Designing an antibody Fv against AlpA

How do you grip a small protein whose surface mixes greasy helical patches with charged side chains and exposed backbone? Nonpolar groups want cover, while any polar group we bury needs a partner to replace water. That is the problem posed by our target, the putative DNA-binding transcriptional regulator AlpA from Actinomycetes. The structures here are modeled, and every effect on binding is an estimate untested by experiment.

The target sequence: MAAATKSRPRPGYANTDQAAAYLGVAKQTLANWRSTGRGPKFSRRGRVVRYRWADLDAWMAGEQR

The starting Fv: VH: QVQLQQSGAEVKKPGSSVKVSCKASGGTFVYFIISWVRQAPGQGLEWMGGIDLFYDITNYAQKFQGRVTITADESTSTAYMELSSLRSEDTAVYYCAQTKRLHWALEYWGKGTLVTVSS VL: SYVLTQPPSASGTPGQRVAISCSGSNSNLGKYNIHWYQQLPGAAPKLLIYSNNKRRSGVPDRFSGSNSGTSASLAISRLQSEDEADYYCAASKYGDIDTVFGGGTKVTVL

Modelled complex:
């Protein structure tokens, strides 16, 4: 028997491919959001973009209100 | 695009169990949320339960608690729903559907699996 | 558990507007996101409206949704013969995989 519980934020990072797959959007949509100041919080180090899993979940929580 | 391919129709006797499969293609299965929804002939849609593969959470509608088991096999990208102690009232089309995390609606649906329970 | 109630049927003639209500078992419908599904005869359900009022890509703008906090509604303007189908509201909350469906509304185009 399984119980429903609210998930805890998962530590660590997603790259753009993983974030897009997780959200169910195209990579290009996620890139467009980055360039227009929309979408989940991200960090950039050189050309490498990454998303905290917790920030993806937090952004989605804000969008679903 | 995500596609969900379900196993074929089944005829079952009262008291037995059925296990319906739902193979996903497209997307990344380990991030999916899969729900199971049934529809008895001439009746409405009824959510049975679902599984969040990323957080490893499974939940069931109260009506089915104790009779339904939802599982997944990541190596084959396949989710399963098993319903035990079948009764004639369990005759229905059983759908799997993928919940999209962005909006938590059932975005992609399988074509359904008819399960007929008769003596 | 939470219950969603829809009228069992609605009808209109081509060109008219039809609205389908979806009310919850208490006044807290505003804490849910309401989604709408269309089921054509013999087909699997298909997502039309998500998050109260957002149309899925490819859904005509004559379909619209709303959630007032006490009731939700799907409106079909400029009704067409292909809109004859069953329509279901469903409720969900962020982070909760539980979903509740309404009983469905058969829309007939006269």
């Amino acid at each position: 028997m399984a119980a429903a519980t609210k998930s805890r934020p998962r530590p660590g990072y997603a790259n753009t491919d993983q974030a897009a797959a997780y959200l169910g959007v195209a990579k290009q949509t996620l890139a467009n959001w980055r360039s227009t100041g929309r979408g989940p919080k991200f960090s950039r180090r050189g050309r490498v973009v990454r998303y905290r899993w917790a920030d993806l979940d937090a952004w989605m929580a804000g969008e679903q209100r | 695009q995500v596609q969900l391919q379900q196993s074929g129709a089944e005829v079952k006797k009262p008291g037995s169990s059925v296990k319906v499969s739902c193979k996903a293609s497209g997307g990344t299965f380990v991030y999916f949320i899969i729900s199971w929804v049934r529809q008895a002939p001439g009746q409405g849609l009824e959510w049975m339960g679902g599984i969040d593969l990323f957080y490893d959470i499974t939940n069931y509608a109260q009506k089915f608690q104790g009779r339904v088991t939802i599982t997944a096999d990541e190596s084959t990208s396949t989710a399963y729903m098993e319903l035990s102690s079948l009764r004639s009232e369990d005759t229905a089309v059983y759908y799997c559907a993928q919940t999209k995390r962005l909006h938590w609606a059932l975005e992609y649906w399988g074509k359904g699996t008819l399960v007929t329970v008769s003596s | 558990s939470y219950v969603l109630t829809q009228p069992p049927s609605a009808s209109g003639t081509p060109g008219q507007r039809v609205a389908i209500s979806c009310s919850g078992s208490n006044s807290n419908l505003g804490k849910y996101n309401i989604h709408w599904y269309q089921q054509l005869p013999g087909a699997a359900p298909k997502l039309l409206i998500y998050s109260n009022n957002k149309r899925r890509s490819g859904v005509p703008d004559r379909f619209s949704g709303s959630n007032s906090g006490t009731s939700a509604s799907l409106a079909i303007s400029r009704l067409q013969s292909e809109d004859e189908a069953d329509y279901y509201c469903a409720a969900s909350k962020y982070g909760d995989i539980d979903t509740v469906f309404g009983g469905g509304t058969k829309v007939t185009v006269l």

Numbering runs sequentially along each chain. Antibody residues carry VH or VL, and unlabeled residues belong to AlpA. At the outset, VH Tyr31 and VH Phe54 meet Tyr22 and Trp53, while the third VH loop and VL Tyr94 gather around the helix bearing Met60. Each variant is built on the baseline, the best design so far.

We begin with VH T28L, which is predicted to impair binding. Threonine, in the first VH loop, only grazes Ala21, whereas leucine rests against it. The pose shifts, giving VH Tyr31 a hydrogen bond to Gln18 and VH Tyr55 one to Tyr22. These gains don't explain the setback, and we keep threonine.

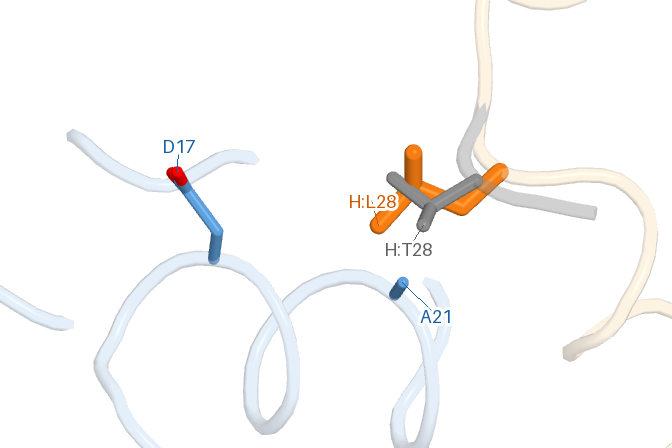
VH T28L near Asp17 and Ala21, with the old side chain gray, the new one orange and target residues blue. In every panel, a dashed line is a polar contact in that particular model; only those that persist from model to model count as bonds in the text.

VL Y94G is predicted to be harmless, with no real gain. This tyrosine in the third VL loop hydrogen-bonds to the Asp57 backbone and covers Met60, Ala61 and Gln64; glycine merely brushes Gln64. New contacts from VH Tyr55 to Asp57 and VH Leu102 to Val25 may compensate. The baseline stands.

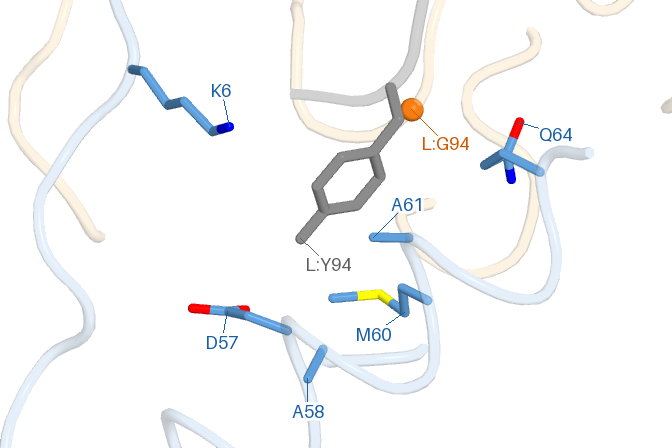
VL Y94G beside Asp57, Met60, Ala61 and Gln64.

Together, VH Y31S and VH T58I are predicted to impair binding severely. The model can no longer place the antibody reliably. VH Tyr31 spans Gln18, Ala21, Tyr22 and Trp53, a surface too broad for serine, while VH Thr58 has no steady contact. The lost ring is the likelier cause, though neither edit is isolated. We drop both.

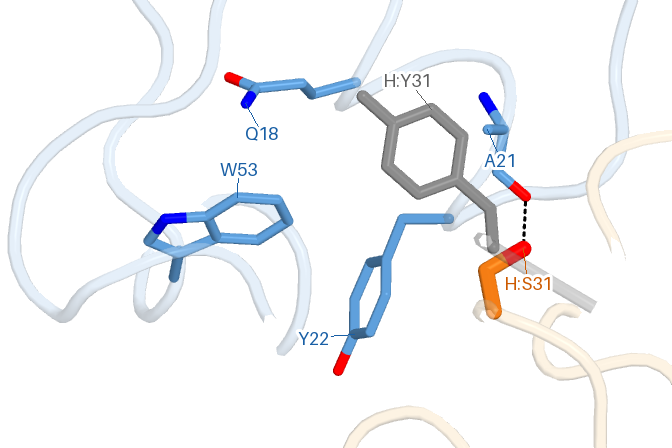
VH Y31S facing Gln18, Ala21, Tyr22 and Trp53.

Pairing VH R101Y with VL Y94R is predicted to be very harmful, and leaves the pose uncertain. In the baseline, VH Arg101 lies along Tyr22 and Met60, its backbone bonding to Gln64. A rigid ring may fit poorly there, or a charge at VL 94 may sit badly against Met60 and Ala61. Neither is kept.

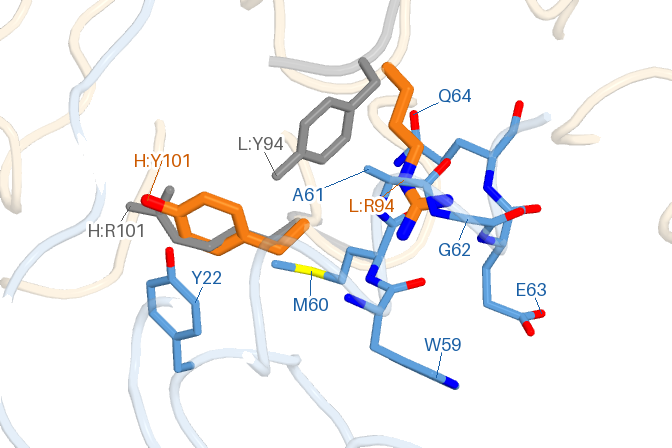
VL Y94R and VH R101Y, laid onto the earlier pose, near Tyr22, Met60, Ala61 and Gln64.

With VH F54Q and VH R101I, we predict a large loss of binding. No dependable pose emerges. Phenylalanine, in the second VH loop, contacts Arg10, Tyr22 and Trp53, neighbors well suited to an aromatic face. Glutamine lacks that face, and isoleucine lacks arginine's reach. Either could matter, and the baseline holds.

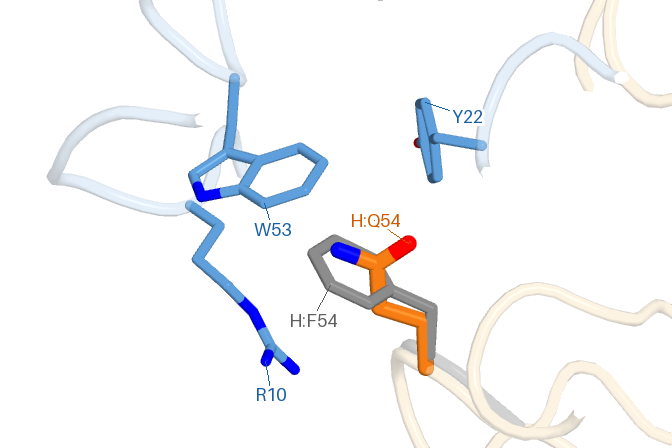
VH F54Q, laid onto the earlier pose, beside Arg10, Tyr22 and Trp53.

Now take VH K100H, which is predicted to improve binding. Like lysine, histidine touches Gly24 and hydrogen-bonds to its backbone, and VH Leu102 now reaches Met60 as well. Perhaps the compact ring supplies the same bond with less flexibility to surrender. This becomes the baseline.

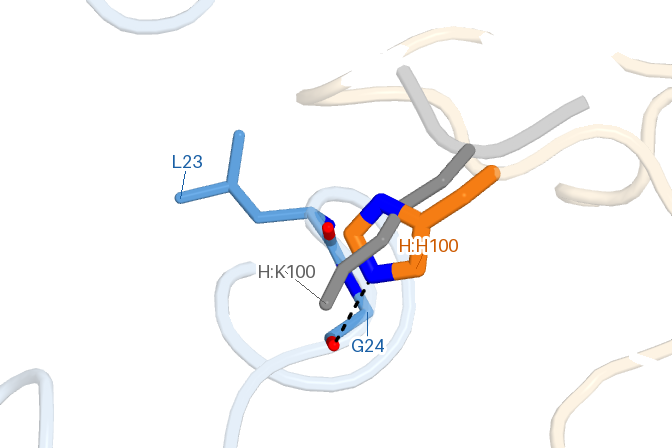
VH K100H beside Leu23 and Gly24.

VH F54G with VL D96E is predicted to do great harm. The complex has no trustworthy arrangement. VL Asp96 scarcely reaches Ala2, whereas glycine at VH 54 removes the whole ring from Arg10, Tyr22 and Trp53. That makes glycine the stronger suspect, and we discard the pair.

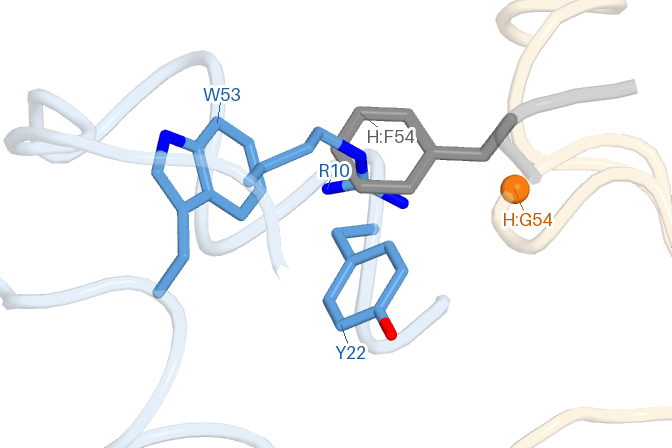
VH F54G opposite Arg10, Tyr22 and Trp53.

Combining VH F54I, VH Y55S and VL Y94L is predicted to impair binding sharply. Placement becomes unreliable. Isoleucine stays greasy but isn't flat, serine probably cannot reach VH Tyr55's hydrogen-bond partner Asp57, and leucine cannot bond to the Asp57 backbone as VL Tyr94 does. We can't apportion the blame, and none is retained.

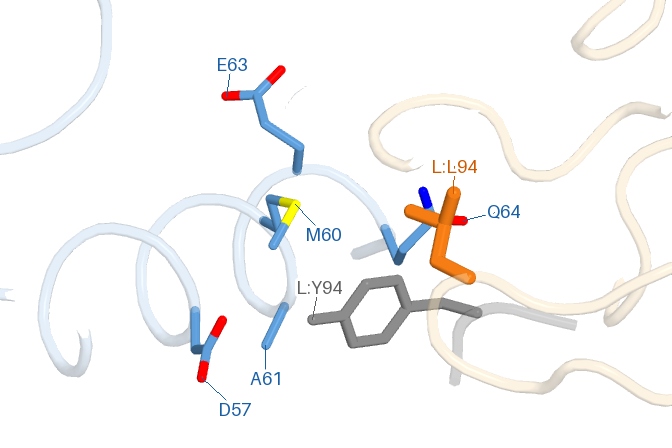
VL Y94L, laid onto the earlier pose, near Asp57, Met60, Ala61 and Gln64.

For VH Y31H with VL G95L, the prediction is much weaker binding. The pose is unresolved. Histidine offers a smaller, more polar ring to the patch around Tyr22 and Trp53. VL Gly95 makes backbone hydrogen bonds with Ala3 and Ala4, which a leucine might disturb. The baseline is unchanged.

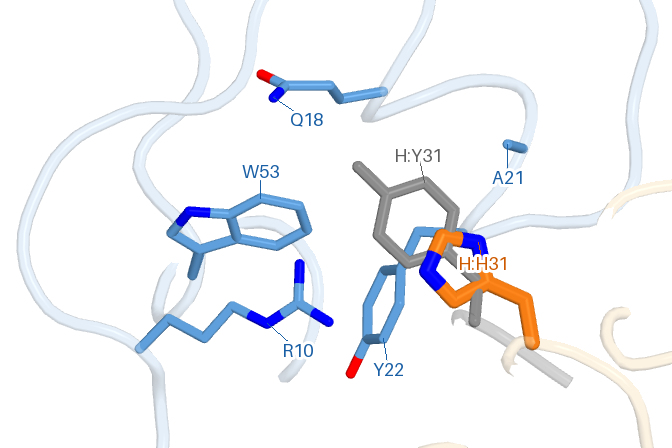
VH Y31H among Gln18, Ala21, Tyr22 and Trp53.

VH T28D, VH W104Q and VL Y94F are jointly predicted to be helpful. Aspartate, like threonine, just skims Ala21, and VH 104 has no steady contact immediately before or after the edit. Phenylalanine gives up the bond to Asp57 but still covers Met60, Ala61 and Gln64, suggesting the hydroxyl is dispensable. Elsewhere, VH Tyr31 gains a hydrogen bond to Gln18, and VH Arg101 one to the Tyr22 backbone. The edits share the credit, and all enter the baseline.

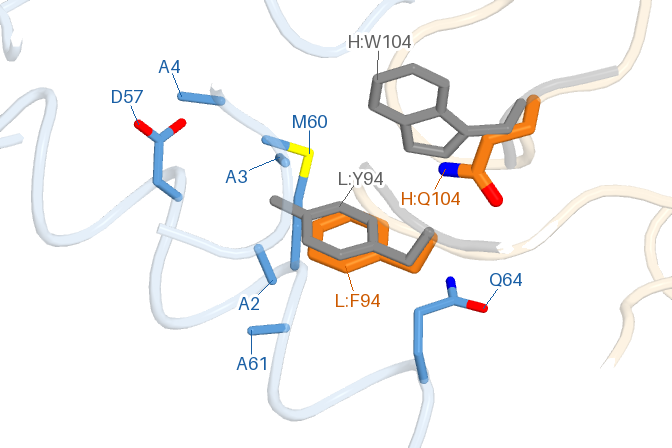
VL Y94F and VH W104Q, with Asp57, Met60, Ala61 and Gln64 among the target residues.

Next come VH Y55L, VH I57V and VH L102F, predicted to be strongly harmful. The model settles on no clear pose. Leucine at VH 55 cannot hydrogen-bond to Asp57, and phenylalanine may crowd the spot where VH Leu102 nestles against Trp59 and Met60. VH Ile57 only brushes Lys6 and Ser7, so shortening it probably matters less. We set these aside.

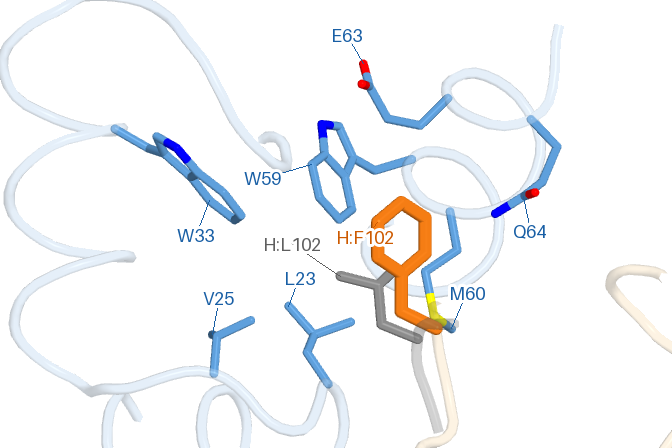
VH L102F near Leu23, Val25, Trp59 and Met60.

The variant carrying VH Y55D, VH R101K and VL G95P is predicted to impair binding greatly. Aspartate trades the bond to Asp57 for a salt bridge with Arg10. Lysine still lies against Tyr22 and Met60 but loses the bond to the Tyr22 backbone, and proline loses glycine's faint contact with Ala2. The pose moves, and VH Tyr31's bond to Gln18 goes. The salt bridge apparently cannot repay all this, so we stay with the baseline.

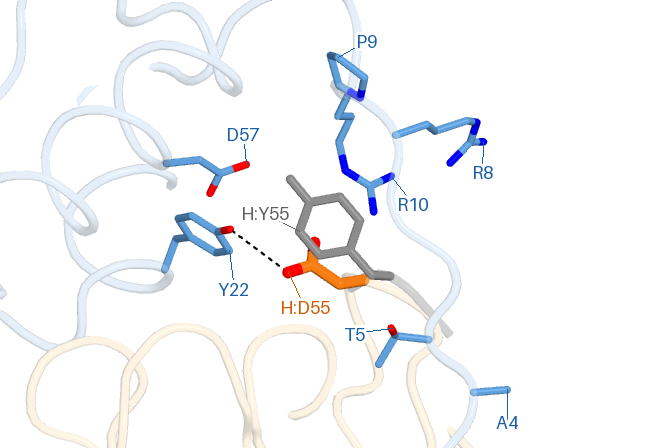
VH Y55D near Arg10, Tyr22 and Asp57.

VH T99L plus VL D96S is predicted to improve binding. Neither position holds a steady target contact, before or after, yet VH Tyr55 now leans against Tyr22 and hydrogen-bonds to it. The effect may be indirect, through the shape of the loops. Both edits join the baseline.

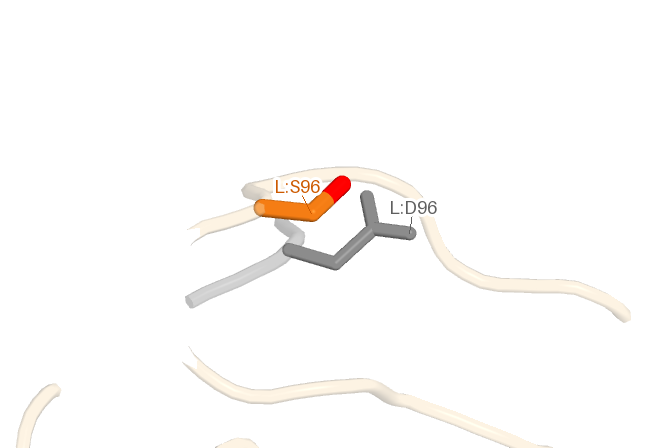
VL D96S, with no target residue close enough to draw.

On its own, VH H100L is predicted to be very harmful. Leucine still touches Gly24 but cannot make the backbone hydrogen bond that lysine and histidine both provide. VH Leu102 gains a main-chain bond to Leu23, evidently too little in return. We infer that this position needs a polar partner for Gly24, and histidine stays.

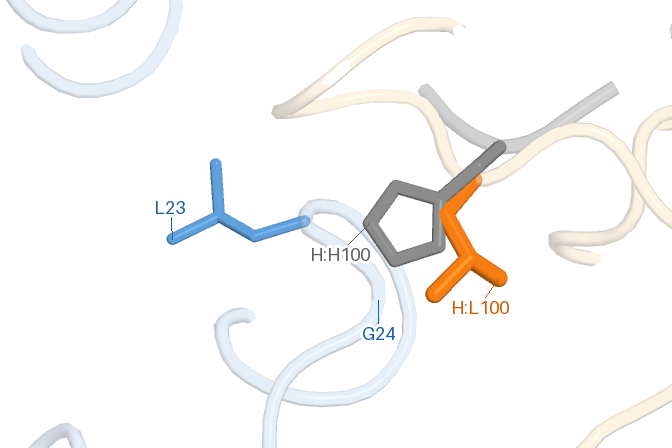
VH H100L beside Leu23 and Gly24.

When VH Y31N, VH H100Y and VH L102F come together, predicted binding falls steeply. The antibody has no convincing placement. Asparagine removes the ring from Tyr22 and Trp53, tyrosine may be too long to bond with Gly24, and phenylalanine adds bulk against Trp59 and Met60. Any could be responsible, and none goes forward.

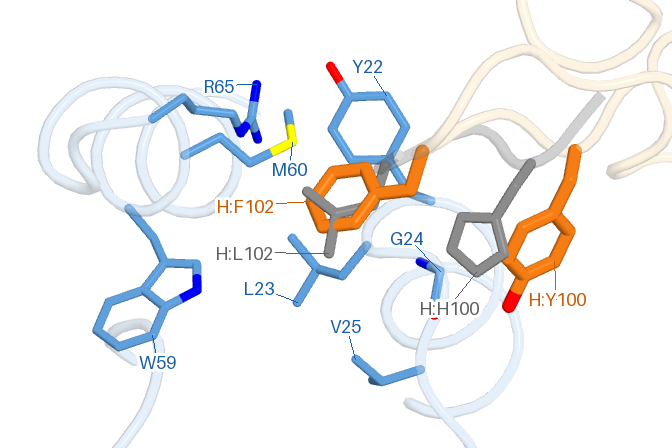
VH L102F and VH H100Y near Gly24, Val25, Trp59 and Met60.

VH D28Q with VH F54D is predicted to impair binding drastically. The pose is again in doubt. VH Asp28 hardly meets Ala21, so suspicion falls on VH 54. Aspartate might seem a match for Arg10, but it replaces the ring against Tyr22 and Trp53 with a charge that is costly to bury. We keep the baseline.

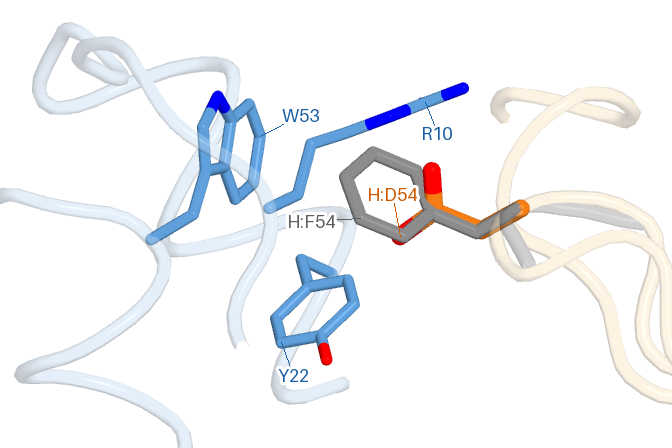
VH F54D, laid onto the earlier pose, facing Arg10, Tyr22 and Trp53.

Our best design therefore carries VH T28D, T99L, K100H and W104Q, with VL Y94F and D96S. It is predicted to bind far better than the start, through a confidently modeled interface.

Its sequence: VH: QVQLQQSGAEVKKPGSSVKVSCKASGGDFVYFIISWVRQAPGQGLEWMGGIDLFYDITNYAQKFQGRVTITADESTSTAYMELSSLRSEDTAVYYCAQLHRLHQALEYWGKGTLVTVSS VL: SYVLTQPPSASGTPGQRVAISCSGSNSNLGKYNIHWYQQLPGAAPKLLIYSNNKRRSGVPDRFSGSNSGTSASLAISRLQSEDEADYYCAASKFGSIDTVFGGGTKVTVL

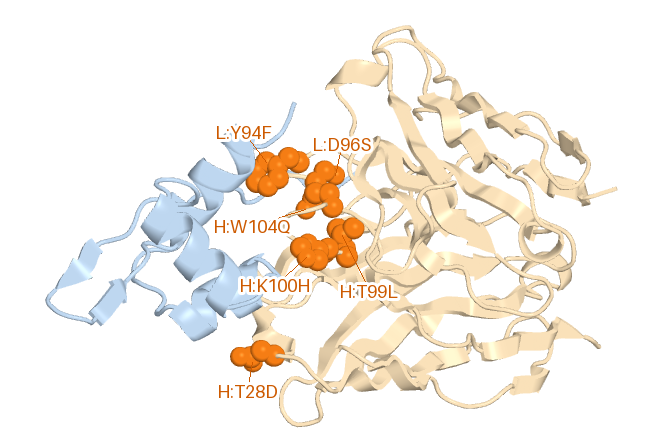
The final complex, with AlpA pale blue, the Fv pale orange and side chains that differ from the start as orange spheres.

So what does AlpA want? The predictions favor large aromatic rings at VH 31 and VH 54 against Tyr22 and Trp53, and tyrosine at VH 55 to hydrogen-bond with Tyr22 and Asp57. They favor arginine at VH 101 along Tyr22 and Met60, and leucine at VH 102 against Trp59 and Met60. These preferences rest on combined edits, so they remain tentative.

The cleanest evidence is at VH 100, where the predictions favor histidine bonding to the Gly24 backbone. Phenylalanine suits VL 94, over Met60, Ala61 and Gln64, although that position tolerates glycine, and VL Asn33 supplies a hydrogen bond to Gln64.

By the same predictions, avoid leucine at VH 100 or VH 28, and be wary of shrinking the VH aromatic rings, trading them for charges, or enlarging VH 102. An added contact alone is no assurance of better predicted binding.